The target was a Nudix hydrolase domain-containing protein from Chloroflexota.

Target sequence: MPVEEQGAGLNRYRVIPRVLIFIFHQDAVLLIKGAPTKRLWANYYNGIGGHVERGEDILSAARRELLEEASLAIPQIHLCGTVMVDAEPDSGIGLFVFRGDAPAPAKVHSDEGETEWVPVVDLEKYPLVEDLRVLIPKITHMQPEDAPFAARYYYDEGQKLHIVFAPEFDYGAASS

Starting minibinder sequence: QDEDEFDFTAEGVFSNFPGFFFFDAEEVDDDDEIQAVLEALLAALDDDDVDEAEVIELLRELRRLFFNRARRR

No binding was measured here; every structure and outcome was a computed prediction.

## Design 1: G19S, F23Q

Once G19S and F23Q were introduced, the predicted interaction stayed about as strong as in the starting baseline. Both positions lay in the binder's second helix. S19 kept the backbone hydrogen bonds to target N46 and D131, adding a side-chain bond to D131 and contact with L132. F23 had rested against target I48, G49 and G50, whereas Q23 touched G49 and hydrogen-bonded to R18 and the G47 backbone. Hydrogen bonds lost along the first helix may have offset these gains, and neither edit was kept.

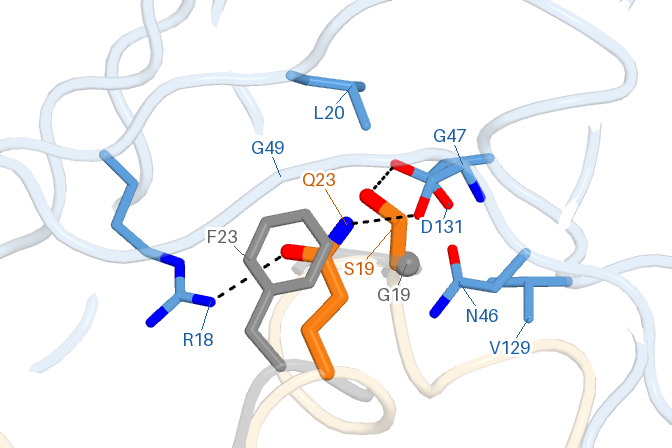
G19S and F23Q near target R18, N46, G47 and D131, with old side chains in gray, new ones in orange and target residues in blue. Each close-up shows one of several predicted models, with close polar atoms joined by dashes; the description keeps to bonds found in a majority of the models.

## Design 2: F23Q, Q35M

Swapped into the baseline, F23Q and Q35M did little to predicted binding. Q23 made the same contacts as before. In the third helix, M35 lay against target R39, to which glutamine had hydrogen-bonded. Binder S15 and D24 also lost their hydrogen bonds to target E130 and H51, respectively. The exchange seemed roughly even, and the baseline stood.

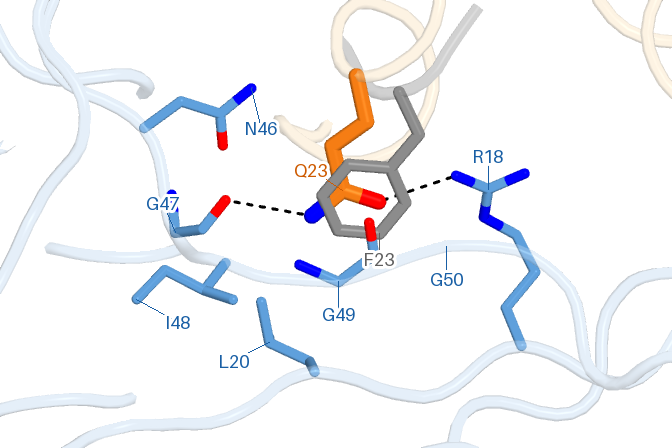
F23Q beside target R18 and G47 to G50.

## Design 3: N16L, I56T, R71K

The variant with N16L, I56T and R71K was predicted to bind on par with the baseline. In the first helix, L16 kept the backbone bond to target Y155, but its hydrocarbon side chain could not reproduce asparagine's bonds to the Q159 and L161 backbones. In the fourth helix, T56 touched target G158 but no longer Q159, while K71 stayed against I16 and added a salt bridge to E88. That bridge may have balanced the losses. The edits were set aside.

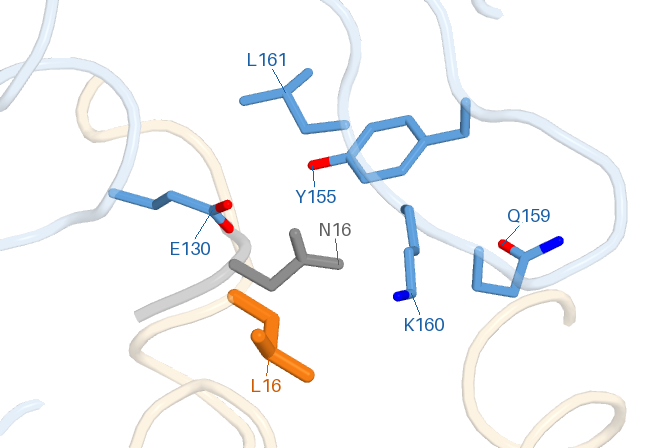
N16L near target Y155, Q159 and L161.

## Design 4: F23A, E26D, I56R

Under F23A, E26D and I56R, the modelled interaction was essentially unaffected. A23 only grazed the target, and neighbouring D24 lost its links to target R18 and H51. In return, D26 formed a salt bridge with target K38, and R56 added a hydrogen bond to the target's G158 backbone. The ring at position 23 thus appeared dispensable in this combination. The baseline was unchanged.

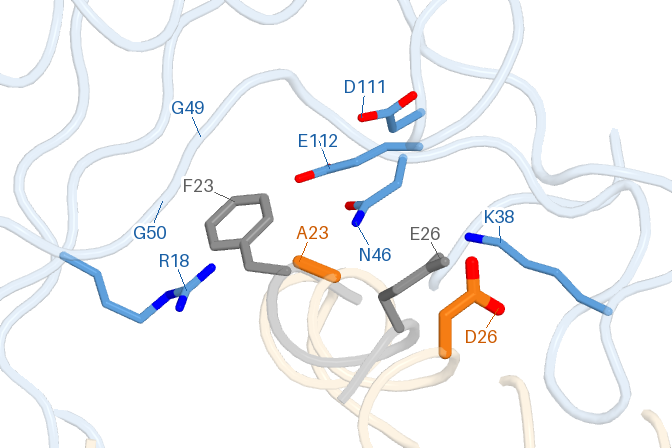
F23A and E26D with target R18, K38, N46 and E112.

## Design 5: D4E, E11F

With D4E and E11F introduced, the predicted verdict was weaker binding. D4, in the binder's opening loop, had only brushed target K160, while E11 in the first helix had made a backbone hydrogen bond to target Y44. Neither replacement held a lasting contact. Phenylalanine has the same backbone groups as glutamate, so the lost bond suggested a local change in positioning. Both edits were dropped.

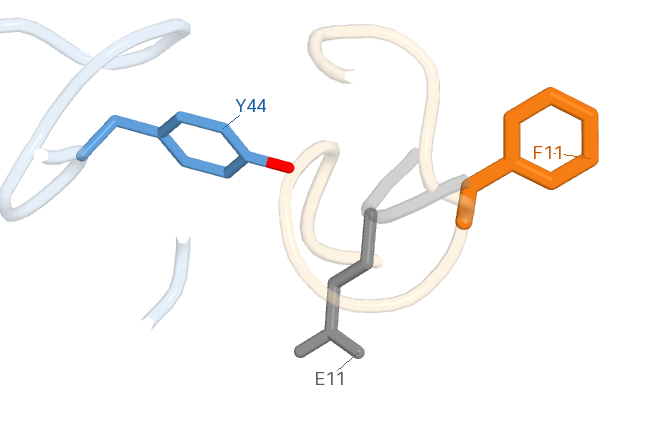
E11F near target Y44.

## Design 6: F21Y, R63V

Once F21Y and R63V were introduced, the predicted interaction weakened sharply. F21 in the second helix had leaned on target W41, and R63 in the fourth had lain against target Y155 while hydrogen-bonding to Q159. The edited binder could not be placed reliably, so no new contacts explained the result. The added hydroxyl may have been hard to accommodate, or the short, branched valine may have cost both reach and helix stability. Neither was kept.

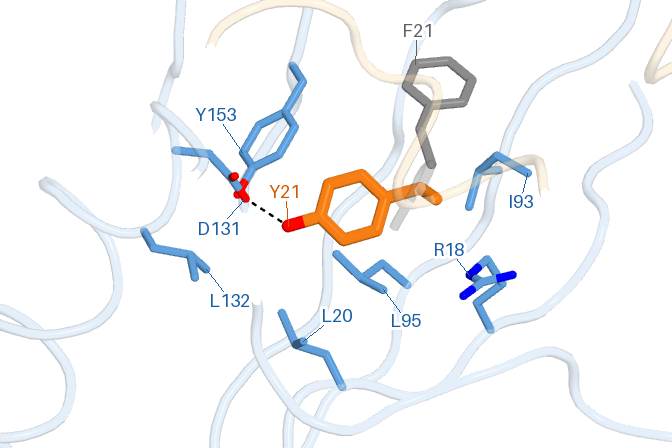
F21Y with target R18, L20, I93, D131 and Y153.

## Design 7: E26P, F67L

Swapped into the baseline, E26P and F67L impaired predicted binding. F67 in the fourth helix had covered target I16, A87, E88, S91, G92 and I93, and the smaller leucine no longer reached S91 to I93. Position 26 remained marginal to the interface, though proline could have disturbed the second helix. Binder Q35 also lost its bond to target R39. Either edit could have been responsible, and both were discarded.

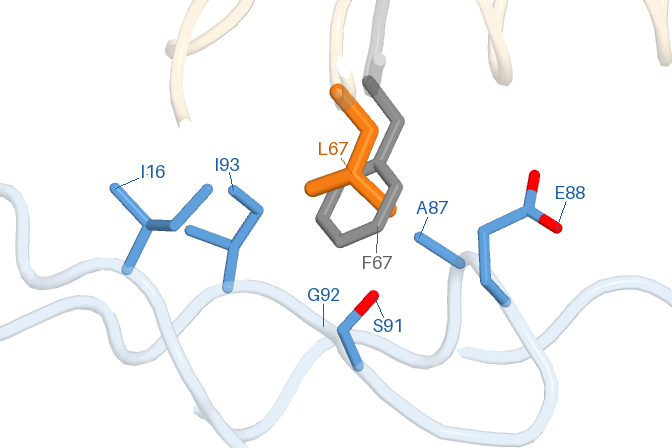
F67L against target I16, A87, E88 and S91 to I93.

## Design 8: F23Q, D29E, I56R

The variant with F23Q, D29E and I56R was predicted to bind more tightly than the baseline. Q23 again bonded to target R18 and the G47 backbone, and R56 bonded to the target's G158 backbone while staying against G158 and Q159. Both offered polar partners to backbone groups where the old hydrophobic side chains could not. E29 in the second helix made no stable contact, whereas aspartate had skimmed target K38 and R39.

F23Q and I56R had each appeared in designs with no net benefit, so the gain could not be assigned to one edit. All three entered the baseline.

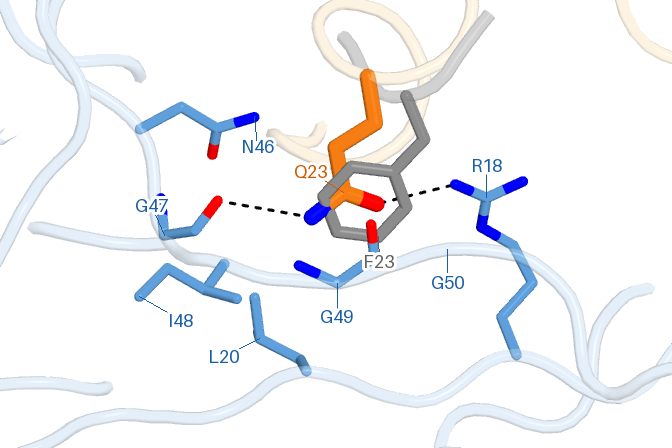
F23Q with target R18, G47 and G49.

## Design 9: E29D, Q35N

Under E29D and Q35N, the modelled interaction was disfavoured. The restored D29 touched target R39 and bonded to its backbone, but N35, one methylene shorter than glutamine, lost its hydrogen bond to R39. Elsewhere, binder F14 left target L40, while binder F66 gained contact with L40 and W41. Reduced reach at position 35 was a plausible cause, although reversing D29E may also have mattered. The baseline kept E29 and Q35.

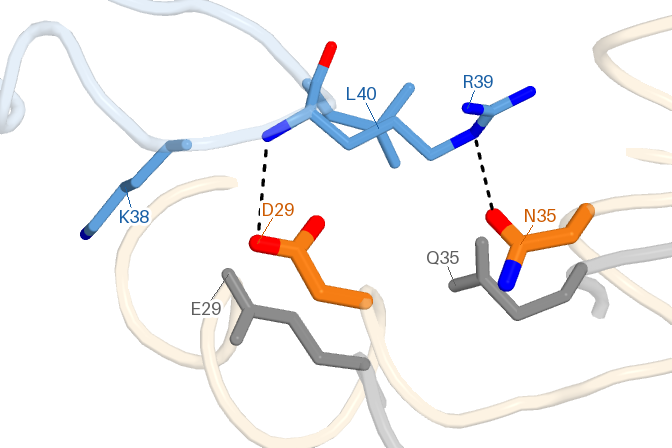
E29D and Q35N beside target K38, R39 and L40.

## Design 10: F14L, N16Q, A70I

With F14L, N16Q and A70I introduced, the predicted verdict was stronger binding. In the first helix, L14 sat against target W41 and Y44, giving up the L40 contact and the backbone bond to W41. Q16 kept the bonds to target Y155 and L161, and traded the Q159 bond for contact with K160.

In the fourth helix, A70 had scarcely reached the target, whereas I70 settled against its I16, H51 and I93. Filling this largely hydrophobic patch beside binder F67 may have helped, though the edit was never isolated. All three were carried forward.

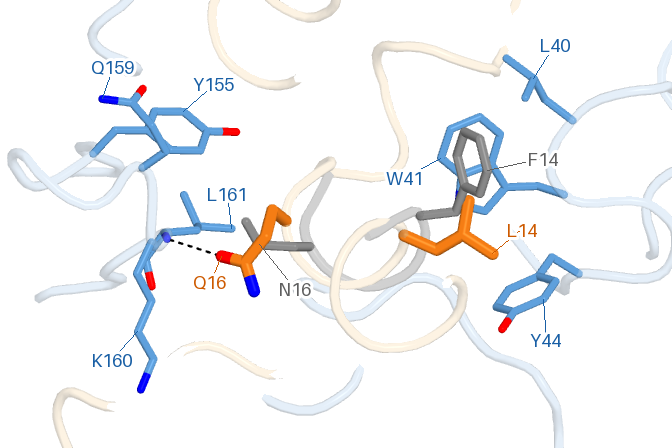
F14L and N16Q with target W41, Y44, Y155, K160 and L161.

## Design 11: L14M, R63G, F67Y

Once L14M, R63G and F67Y were introduced, the predicted interaction weakened. M14 and Y67 preserved their predecessors' contacts, and Y67 added a hydrogen bond to target S91. G63, however, lost both target Y155 and Q159, and glycine tends to destabilise helices. Together with design 6, this pointed to a role for R63, though neither design changed it alone. The baseline stood.

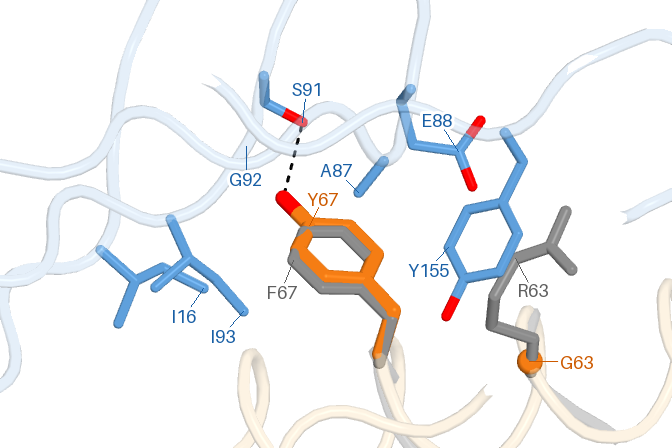
R63G and F67Y near target I16, S91, I93 and Y155.

## Design 12: L14E, E39R

Swapped into the baseline, L14E and E39R reduced predicted binding. In the third helix, binder E39 had formed a salt bridge with target R39, and the edit left two positive charges close together instead. E14 touched target L40, W41 and Y44 and regained the backbone bond to W41, but placed a charge against a mostly hydrophobic surface. Binder G19 also exchanged its bonds to target N46 and D131 for one to R18. Either charge could have been costly, and both edits were dropped.

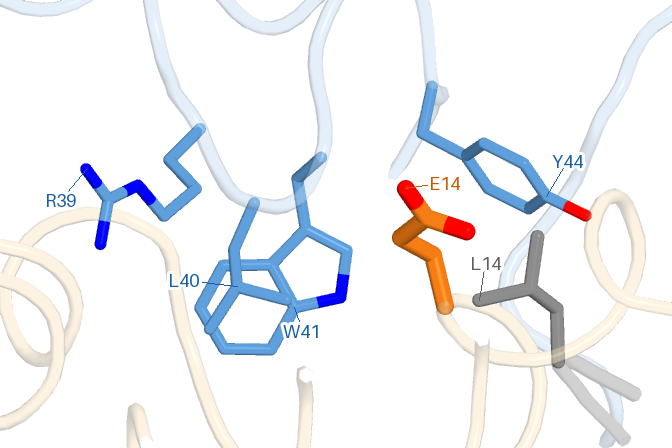
L14E among target R39, L40, W41 and Y44.

## Design 13: Q23M, L59R, F66L

The variant with Q23M, L59R and F66L was predicted to bind more loosely than the baseline. M23 lost the bonds to target R18 and G47 and lay against I32 and N46 instead. In the fourth helix, R59 touched target Q159 as leucine had, and position 66 had no persistent contact before or after. The binder also shifted on the target, perhaps because its polar anchor at position 23 was gone. None of the edits was retained.

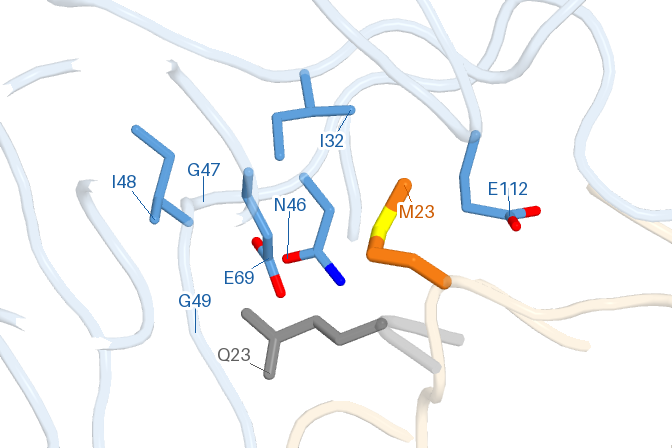
Q23M near target I32, N46, G47 and G49.

## Design 14: G19N, Q23K, A25R

Under G19N, Q23K and A25R, the modelled interaction was largely unaffected. N19 kept glycine's backbone bonds, touched target L20 and added a side-chain bond to D131. K23 held the target's G47 backbone and replaced the R18 bond with a salt bridge to E69, while R25 merely grazed target A35. Possibly cancelling the gains, binder D24 lost its salt bridge to target R18, and binder F17 left target W41. The baseline did not change.

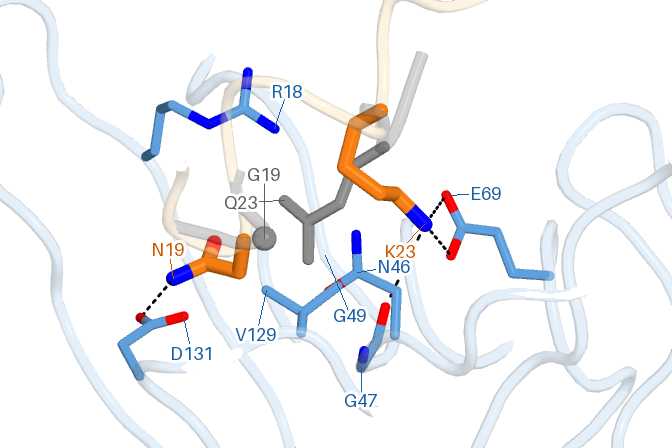
G19N and Q23K with target N46, G47, E69 and D131.

## Design 15: F6I, F22A

With F6I and F22A introduced, the predicted verdict was improved binding. In the opening loop, I6 touched both target Q159 and K160, where the baseline's phenylalanine reached only K160. In the second helix, A22 still met target W41 despite losing the ring, while binder I70 lost contact with target H51. Relief of crowding was possible, but these small contact changes did not clearly explain the gain. Both edits were kept.

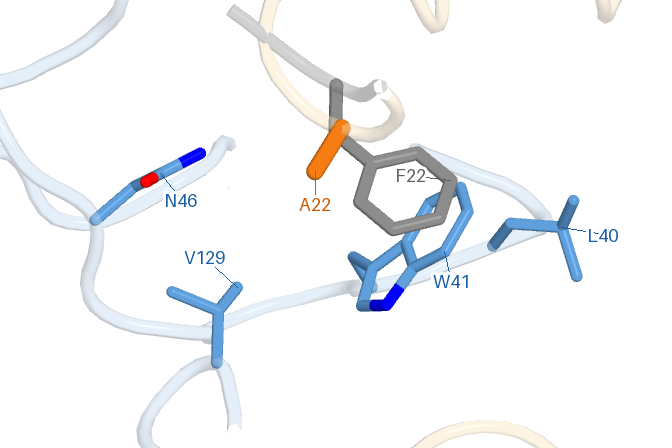
F22A beside target L40, W41, N46 and V129.

## What the predictions favoured

Design 15 was the best overall and was predicted to bind far better than the start. It carried F6I, F14L, N16Q, F22A, F23Q, D29E, I56R and A70I.

Final sequence: QDEDEIDFTAEGVLSQFPGFFAQDAEEVEDDDEIQAVLEALLAALDDDDVDEAEVRELLRELRRLFFNRIRRR

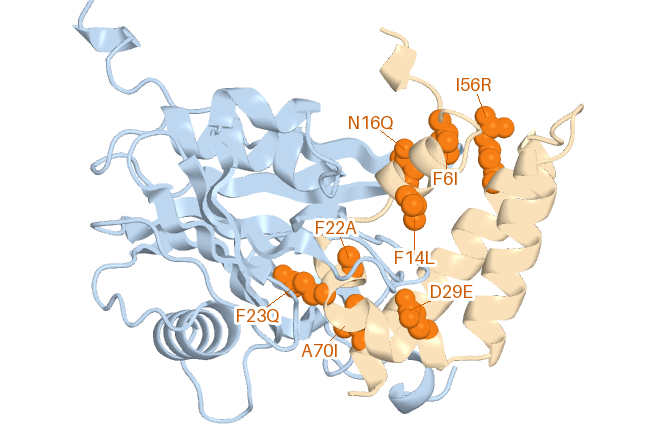
The final complex, with the target in pale blue, the binder in pale orange and side chains that differ from the start as orange spheres.

Because edits always came in groups, the preferences at single positions remained inferences. The predictions favoured hydrophobic cover for two target patches. Around target I16 and I93, this meant an aromatic ring at binder position 67 and a bulky aliphatic side chain at 70, with the unedited F20 also against I93. Around target L40 and W41, it came from binder L14, F17, A22, L38 and F66, with no ring needed at 14 or 22.

They also favoured polar side chains with enough reach: binder Q23 for target R18 and G47, Q16 for L161, R56 for G158, and R63 for Y155 and Q159. Target R39 was met by binder Q35, E39 and, in the final model, E29. Binder D24 paired with target R18, and the backbone at position 19 held target N46 and D131, with serine or asparagine also tolerated there.

The predictions disfavoured combinations that removed binder R63, shrank F67, shortened Q35, or put a positive charge opposite target R39. Binder F11, E14, Y21, M23 and P26 also warranted caution, as each appeared only in a design predicted to bind more weakly.